User: The target is a DUF218 domain-containing protein from Betaproteobacteria.

Target sequence: MVLAWWLRRRLPRLAGAGFAAGALTIWLAATPAVASLWIGSIEGLVPALPPGADVSAAQGIVVLSGGRSFNAPEYGAAQPDRTTSARMRYAARLARSSGLPVIPTGGGRARYGAPVGELMAQSFKQDYGIEVAAVEGAAVDTRENALRTRSLKPEWRTVVIVTSAFHMPRSVRAFEAAGFTVIAAPTDYRAEPIDSLYSWIPNQRALLTTQLAFQESLARVLALI

Starting minibinder sequence: MKRPEDLTLEEILKVMDEDGDADAVIRWARKQLERAISSGASGEDILAASIAHGVVNFMFLDDNDDPLDNFSIVAELLRKVFGR

Co-folded model of the target and the binder:
């Protein structure tokens, strides 16, 4: 009797503590200030390329894909997603100012249809008037982006890498490991100012920002162990 | 054809690599947690399976976009948690 009563008291306490810990975790993960501090610490690891920086040491610009959007009825086919499009916009600006050739890199798996790199090449031509130098369309991760680009352009030694700022540290490491000298050109900054009460009210955008910070942090931890 | 949750580690890693089916991976990870609990695995093994399941769900929270790099990160996690 005493043991059963004690266990009944302990079980509700453990359930309550578990619920409170879960609720707090979700609250913090969806808090814009928390998300911005975390992703901002990652985005700060590789400095922005200054406007007008000299990239003439590079032989080309390599643009890493984010993903694709399957719901694009105005185009009638899948398109680069918001992340990929942000990277392409900046890469197109760099290509026009430098005269450097562009290579989009990104593959996909059978269920996702055409490689993201091919969608990027079509959009570079149609939306920016840029004929890409080649397409890397088979990579399924960042490591393969680097290795397959190396194979595709064995004569290139120095490359400008365009990707989201939160992804740049891992991208630089992958391309350097493949034998490139890298000029980092991060874009698509996700950290926001912590400048109002709304920075402390949970929202969906902050949760997705936290997801990105978590994914990059997890990739780094898994590489160390 | 086998249900995703009944696949071996090597089989689900192959499905991830070839097909990229995030829902299959989530169901597989849930099943591993259920098995650890029902088999009376150590508290450490149950905790590891619980964390892996939570991480898999969080990595695929938004599946409207193609989560290419996430599959490789998740594959490495599953190898370290459930591998020999």
């Amino acid at each position: 009797m005493v043991l059963a009563w004690w266990l009944r008291r302990r079980l509700p306490r453990l359930a309550g503590a578990g619920f409170a810990a879960g609720a707090l975790t979700i609250w913090l993960a969806a808090t814009p200030a928390v998300a911005s501090l975390w992703i901002g610490s990652i985005e700060g690891l590789v400095p922005a390329l200054p406007p007008g920086a000299d990239v003439s040491a590079a032989q080309g610009i390599v643009v890493l894909s984010g993903g694709r959007s399957f719901n694009a009825p105005e185009y009638g086919a899948a398109q680069p997603d918001r992340t990929t499009s942000a990277r392409m916009r900046y890469a197109a600006r760099l290509a026009r100012s430098s005269g450097l050739p562009v290579i989009p890199t990104g593959g996909g798996r059978a269920r996702y249809g055409a490689p993201v790199g091919e969608l990027m090449a079509q959009s570079f031509k149609q939306d920016y008037g840029i004929e890409v130098a080649a397409v890397e369309g088979a990579a399924v991760d960042t490591r393969e982006n680097a290795l397959r680009t190396r194979s595709l352009k064995p004569e290139w030694r120095t490359v400008v890498i365009v990707t989201s700022a939160f992804h740049m540290p891992r991208s630089v490491r992958a391309f350097e490991a493949a034998g490139f000298t890298v000029i980092a050109a991060p874009t698509d900054y996700r950290a926001e100012p912590i400048d109002s009460l709304y920075s402390w009210i949970p929202n969906q955008r902050a949760l997705l920002t936290t997801q990105l910070a978590f994914q990059e942090s997890l990739a780094r931890v898994l590489a160390l162990i | 054809m086998k249900r995703p949750e009944d696949l071996t580690l090597e089989e689900i890693l192959k499905v991830m690599d070839e097909d990229g089916d995030a829902d299959a991976v989530i169901r597989w990870a849930r099943k591993q947690l259920e098995r650890a609990i029902s088999s009376g695995a150590s508290g450490e093994d149950i905790l590891a399976a619980s964390i892996a399941h939570g991480v898999v769900n969080f990595m695929f929270l938004d599946d409207n976009d193609d989560p290419l790099d996430n599959f490789s990160i998740v594959a490495e996690l599953l190898r370290k948690v459930f591998g020999r």

Reply: All structures and binding outcomes here are computed predictions, not measurements.

User: Does p.Asp69Gly make the binder bind the target better?

Reply: No, it is predicted to bind worse. Binder Asp69, in helix 4, forms a salt bridge with target Arg170 and hydrogen-bonds to the side chain and backbone of target Thr142. Glycine offers only a backbone hydrogen bond to target Val140, apparently a poor exchange for the carboxylate. The starting design remains the baseline.

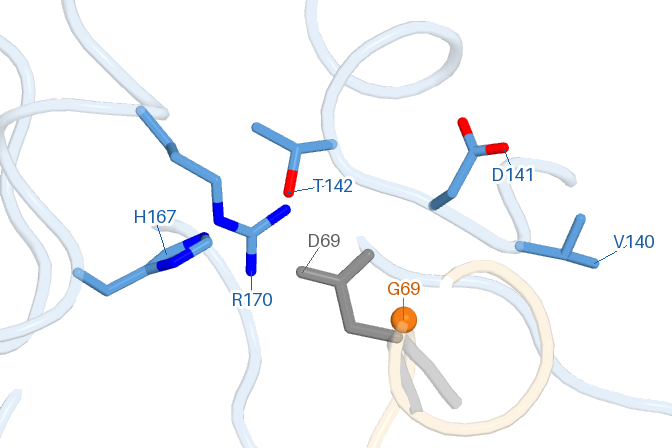
Close-up of p.Asp69Gly, with the old side chain in gray, the new residue in orange, and target residues including Val140, Thr142 and Arg170 in blue. Dashes in these pictures mark polar contacts in a single prediction; only those that persist from model to model count as bonds in the text.

User: After p.Leu77Phe, how well does this binder bind?

Reply: Better than before, according to the prediction. Both side chains at this helix 4 position rest against target Leu222, although binder Lys80 stops doing so in the mutant. The larger aromatic ring may cover that hydrophobic spot more fully. This mutant becomes the baseline.

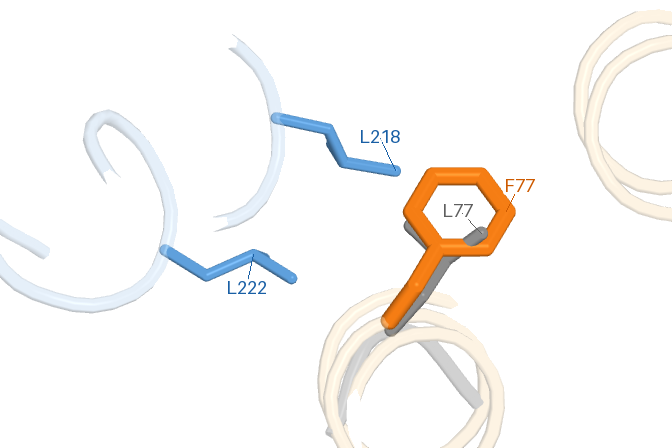
The p.Leu77Phe edit with target Leu218 and Leu222.

User: Predict the consequence of p.Glu18Asp for target engagement.

Reply: Essentially no change is expected. Binder Glu18, in helix 1, only grazes target Arg109, as does the shorter aspartate. With the charge preserved and so little contact, length probably matters little. The edit is not kept.

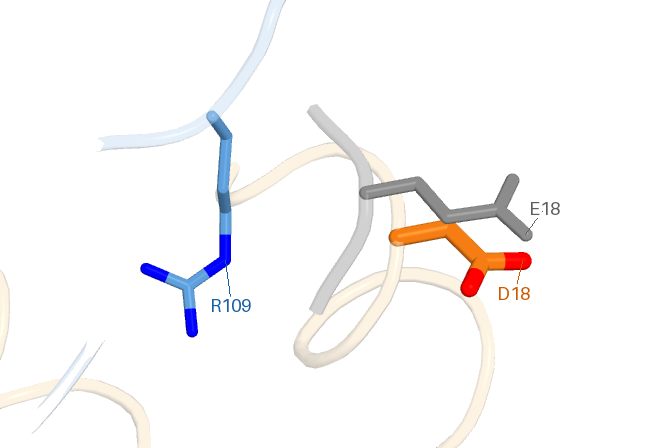
The p.Glu18Asp edit with target Arg109.

User: Is p.Asp66Glu likely to strengthen binding?

Reply: No, it is predicted to be neutral. Binder loop residue Asp66 pairs with target Arg68 and lies against target Tyr112. Glutamate keeps both contacts and reaches further on the target, touching Gly108 and gaining a salt bridge to Arg109 and a hydrogen bond to its backbone. However, binder Leu68 loses its backbone hydrogen bond to that arginine, which may cancel the gain. The baseline stands.

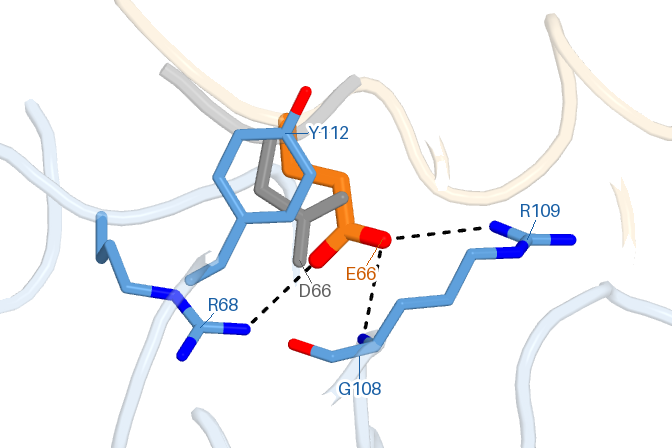
The p.Asp66Glu edit with target Arg68, Gly108, Arg109 and Tyr112.

User: Does p.Asp17Asn tend to improve or spoil binding?

Reply: It seems to do neither in the prediction. Binder residue 17, in helix 1, hydrogen-bonds to target Arg109 through its backbone either way, which may be why its charge is dispensable. Binder Ile73 loses contact with target Gln215 at no evident cost. The baseline keeps Asp17.

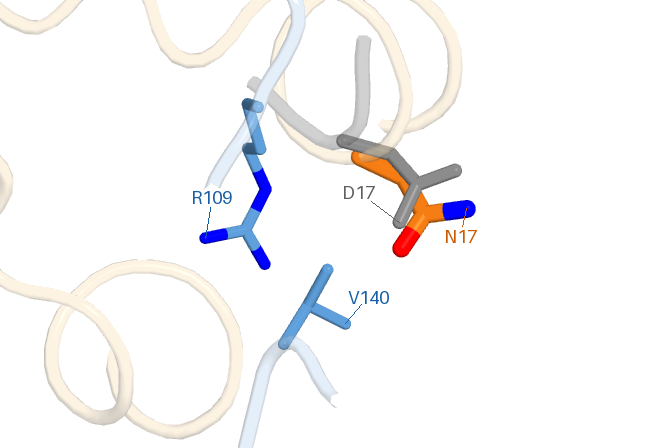
The p.Asp17Asn edit with target Arg109 and Val140.

User: Does p.Phe60Glu make the binder bind better?

Reply: No, modelled binding gets worse, so the edit is dropped. Binder loop residue Phe60 only brushes target Gln211, while glutamate makes a backbone hydrogen bond to target Gln215. Its neighbours suffer, though: binder Met59 loses its hydrogen bond to target Gln211, and binder Leu61 comes off target Leu207. Binder Leu68 also loses its bond to target Arg109. The ring may therefore help shape the loop despite hardly meeting the target.

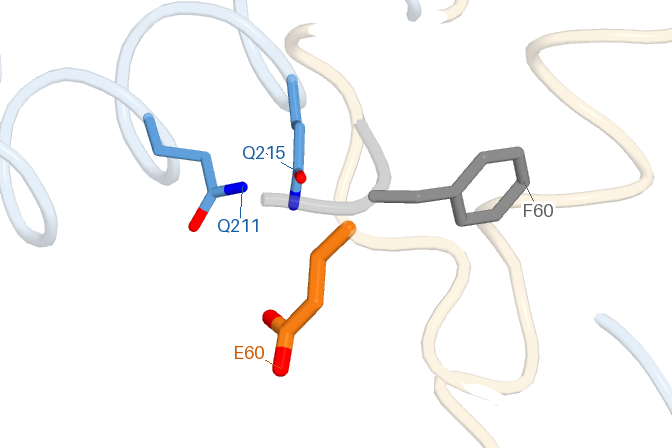
The p.Phe60Glu edit with target Gln211 and Gln215.

User: After p.Leu7Met/p.Asn70Arg, how well does this binder bind?

Reply: It is predicted to bind better than the baseline. Binder Asn70, in helix 4, scarcely reaches target Gln211 and Gln215, whereas the longer arginine hydrogen-bonds to Gln215. Binder loop residue 7 has no lasting target contact in either form. Arginine is the more plausible contributor, but neither edit is tested alone. Both are carried forward.

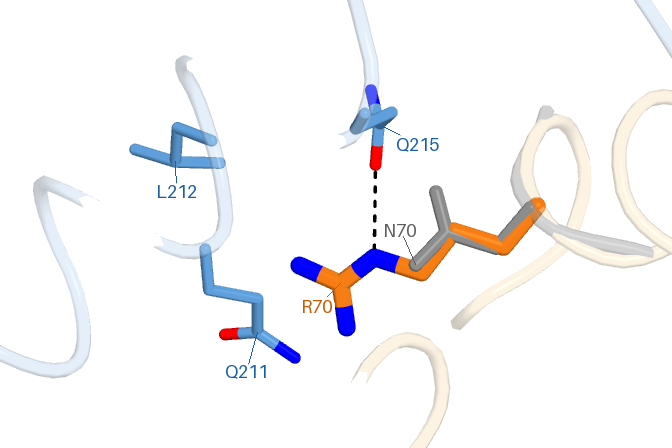
The p.Asn70Arg edit with target Gln211, Leu212 and Gln215.

User: Predict the consequence of p.Asp62Pro for target engagement.

Reply: Weaker engagement is expected. Binder loop residue Asp62 lightly touches target Leu208 and Gln211, and proline has no stable contact. Next door, binder Leu61 shifts from target Leu207 to Gln211, suggesting that proline's restricted backbone bends the loop unfavorably. The baseline is unchanged.

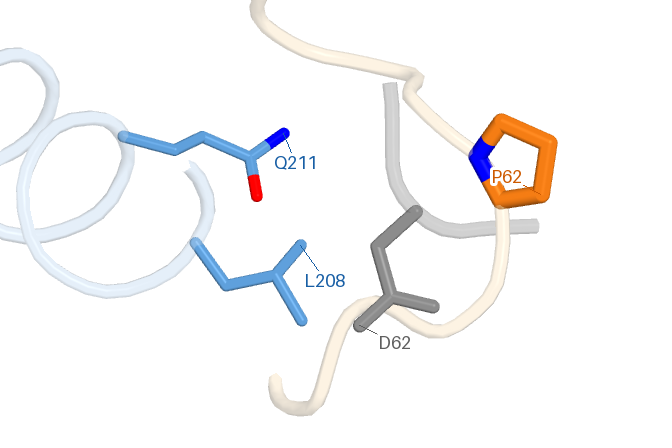
The p.Asp62Pro edit with target Leu208 and Gln211.

User: Is p.Glu76Phe likely to strengthen binding?

Reply: No, it is predicted to weaken binding greatly. Phenylalanine sits against target Leu222 from helix 4, as binder Glu76 does. But binder Phe77 loses its contact with that leucine, and binder Lys80 loses its hydrogen bond to the backbone of target Ile225. The added ring may crowd its neighbours. The baseline keeps Glu76.

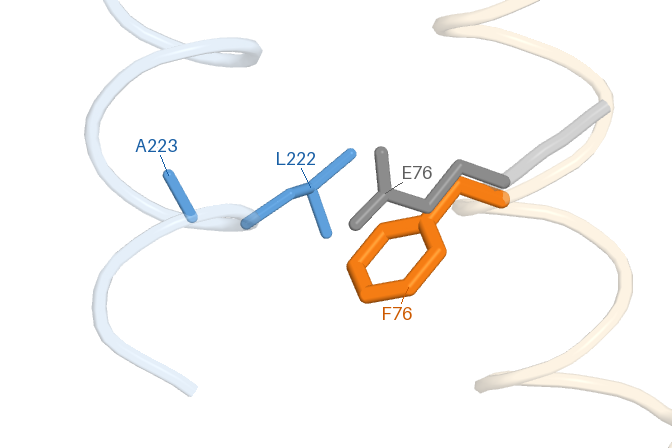
The p.Glu76Phe edit with target Leu222 and Ala223.

User: Does p.Glu76Tyr tend to improve or spoil binding?

Reply: It spoils predicted binding badly. Tyrosine also preserves the contact with target Leu222, but binder Lys80 loses both its packing and its hydrogen bond with target Ile225, and binder Asp66 leaves target Tyr112. A polar hydroxyl apparently does not make a ring acceptable here. The edit is discarded.

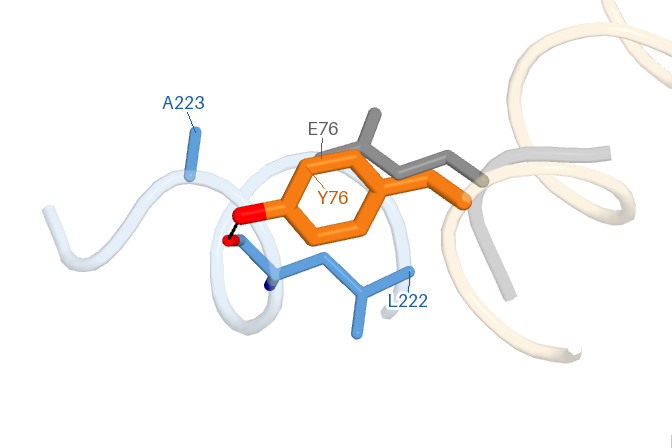
The p.Glu76Tyr edit with target Leu222 and Ala223.

User: Does p.Leu68Gln make the binder bind better?

Reply: No, computed binding stays about the same. Binder loop residue Leu68 lies against target Gly108 and hydrogen-bonds through its backbone to target Arg109. Glutamine retains both and adds a hydrogen bond to the backbone of target Gly107, which may merely replace one with water. The baseline keeps leucine.

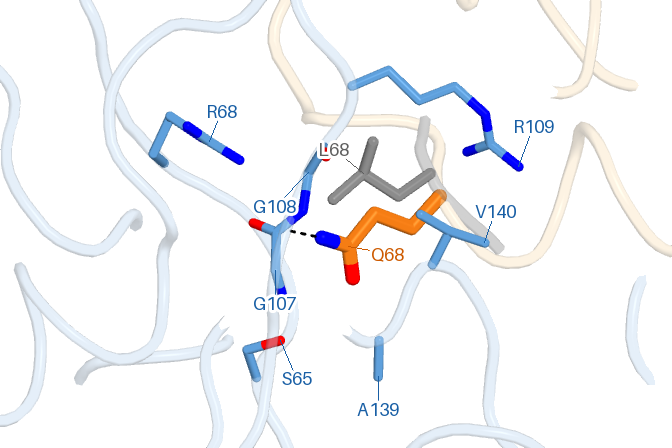
The p.Leu68Gln edit with target residues including Gly107, Gly108 and Arg109.

User: After p.Phe58Glu, how well does this binder bind?

Reply: Far less well than before, by prediction. Binder Phe58, in helix 3, spreads across target Leu207, Thr210, Gln211 and Phe214. Glutamate keeps only the Phe214 contact and a backbone hydrogen bond to Gln211. Binder Met59, Leu61 and Arg70 also lose interactions with target Gln211, Leu207 and Gln215, respectively. A charged group probably suits this largely nonpolar patch poorly. The baseline stands.

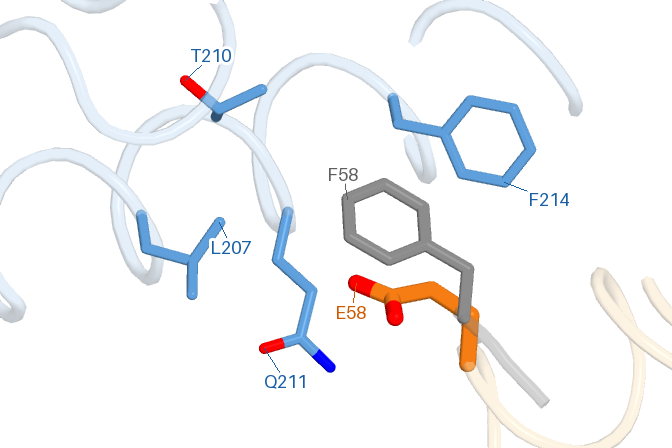
The p.Phe58Glu edit with target Leu207, Thr210, Gln211 and Phe214.

User: Predict the consequence of p.Leu68Phe/p.Phe77Tyr for target engagement.

Reply: Engagement is expected to stay about the same. Binder Phe68 keeps the leucine's contacts and extends over target Ala139, Val140 and Asp141, while binder Tyr77 meets target Leu222 as phenylalanine does. Broader contact brings no net benefit here, though the edits could be offsetting each other. Neither is kept.

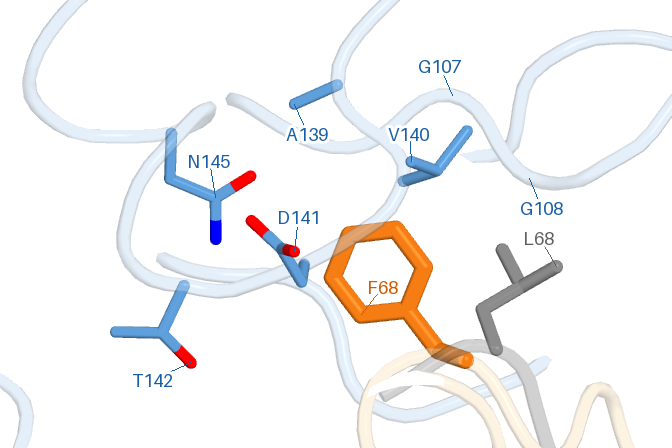
The p.Leu68Phe edit with target residues including Gly108, Ala139, Val140 and Asp141.

User: Is p.Phe71Gly likely to strengthen binding?

Reply: Yes, stronger binding is predicted. Binder Phe71, in helix 4, leans on target Arg109, and glycine gives up that contact. In the nearby loop, however, binder Asp65 escapes the like charge of target Asp81 and settles against target Arg68, with a salt bridge and a hydrogen bond to its backbone. Binder Asp66 loses its own bridge to that arginine, and binder Ile73 leaves target Gln215. Removing the ring may let the loop sit better overall. This mutant becomes the baseline.

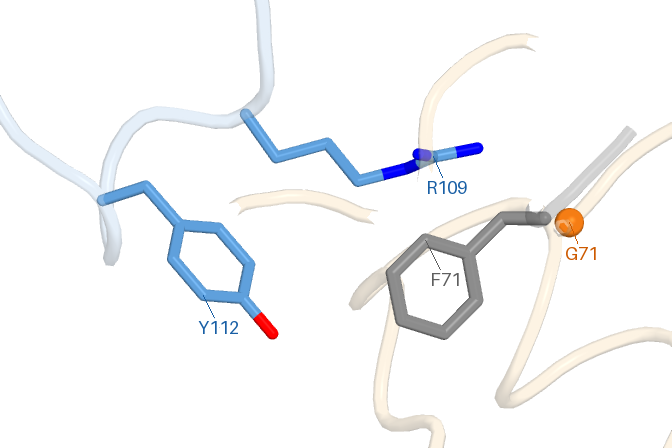
The p.Phe71Gly edit with target Arg109 and Tyr112.

User: Does p.Leu68Pro tend to improve or spoil binding?

Reply: It tends to spoil it in the prediction. Binder Leu68 now rests on target Val140, as does proline. Yet binder Asp65 loses its whole grip on target Arg68, and new packing by binder Leu61 and Ile73 does not compensate. Since glutamine and phenylalanine appear tolerated in earlier baselines, proline's backbone constraint is the likely problem. The edit is dropped.

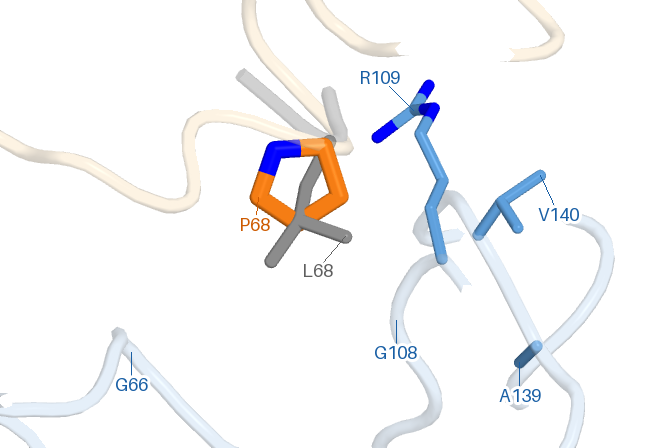
The p.Leu68Pro edit with target residues including Gly108, Arg109 and Val140.

User: On this baseline, does p.Glu18Asp make the binder bind better?

Reply: No, predicted binding again stays about the same. Either acid only skims target Arg109. Binder Arg70 loses its hydrogen bond to target Gln215 without a clear penalty, which cautions against giving that bond much credit. The baseline keeps Glu18.

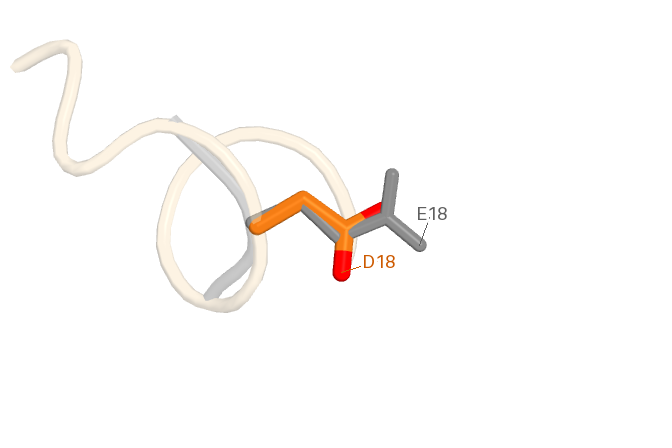
The p.Glu18Asp edit, with no target residue near enough to be drawn.

User: After p.Glu76Arg, how well does this binder bind?

Reply: It is expected to bind less well. Arginine keeps the contact with target Leu222 and adds target Leu224. Farther away, binder Asp65 lets go of target Arg68, binder Asp66 regains that salt bridge, and binder Asp69 comes near the like charge of target Glu216. Like both aromatic replacements, arginine is bulkier than glutamate and lacks its negative charge, so either property could matter. The baseline is unchanged.

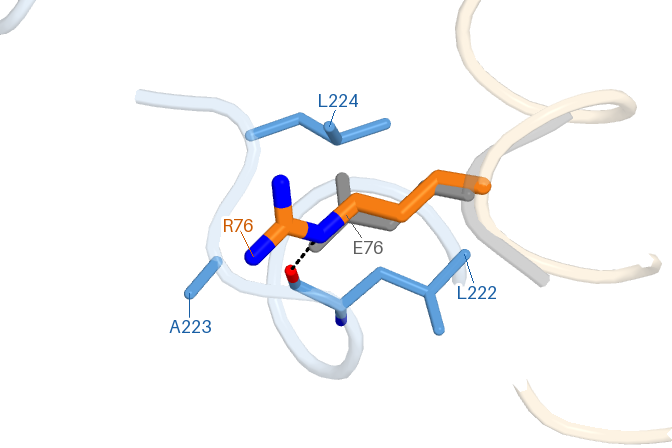
The p.Glu76Arg edit with target Leu222, Ala223 and Leu224.

User: Predict the consequence of p.Gly71Met for target engagement.

Reply: Weaker engagement is predicted. Binder Gly71 has no persistent target contact, and methionine only just reaches target Arg109. Binder Asp62 and Asp69 gain hydrogen bonds, but binder Phe58, Asp65 and Asp69 lose packing against target Leu207, Arg68 and Thr142, respectively. With phenylalanine also faring worse than glycine, bulk here seems to hinder the surrounding interface. The baseline keeps glycine.

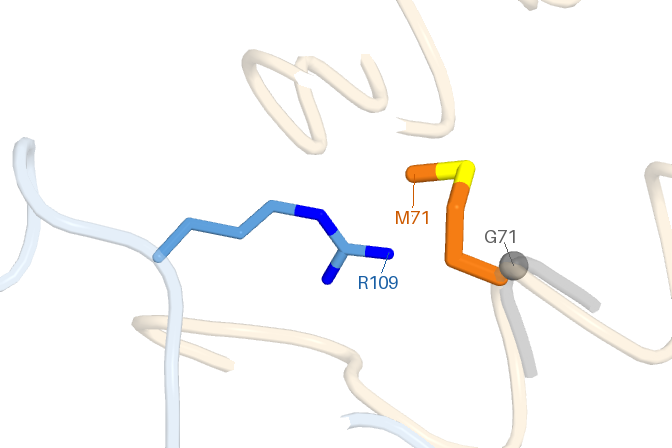
The p.Gly71Met edit with target Arg109.

User: Which design is best overall?

Reply: The mutant carrying p.Leu7Met/p.Asn70Arg/p.Phe71Gly/p.Leu77Phe. It is predicted to bind far better than the starting design, and its interface is modelled with confidence.

Final sequence: MKRPEDMTLEEILKVMDEDGDADAVIRWARKQLERAISSGASGEDILAASIAHGVVNFMFLDDNDDPLDRGSIVAEFLRKVFGR

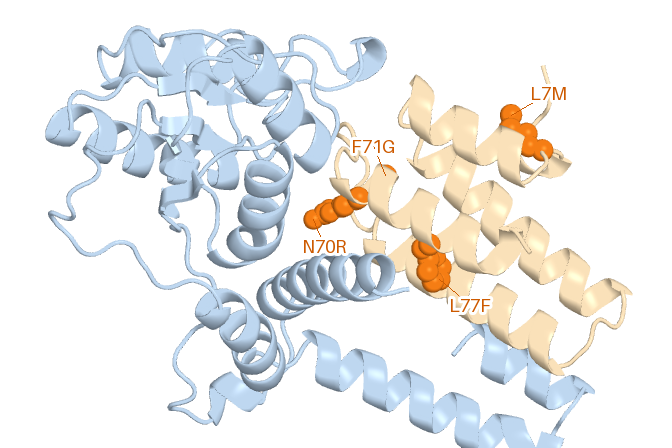
The whole final complex, with the target in pale blue, the binder in pale orange and side chains that differ from the start as orange spheres.

User: What does this target want from a binder?

Reply: The predictions favor hydrophobic cover along the target's helical stretch from Leu207 to Leu222. Binder Phe58 anchors one end, with Val55 and Met59 joining it on target Phe214. At the other, binder Ile73 meets target Leu218 and Ala219, and phenylalanine is preferred to leucine at binder position 77.

They also favor acids facing the target's arginines, most clearly binder Asp69 at target Arg170 and Thr142. In the final model, binder Asp21, Asp65 and Asp66 pair with target Arg111, Arg68 and Arg109, respectively. Among the binder residues tried, glycine does best at 71 and glutamate at 76, while Arg70 is supported only together with Met7.

The predictions argue against glutamate at binder positions 58 and 60, proline at 62 and 68, glycine at 69, bulk at 71, and arginine or especially an aromatic ring at 76. Extra contacts at one position are not enough: the predictions favor side chains that also leave the rest of the interface well seated.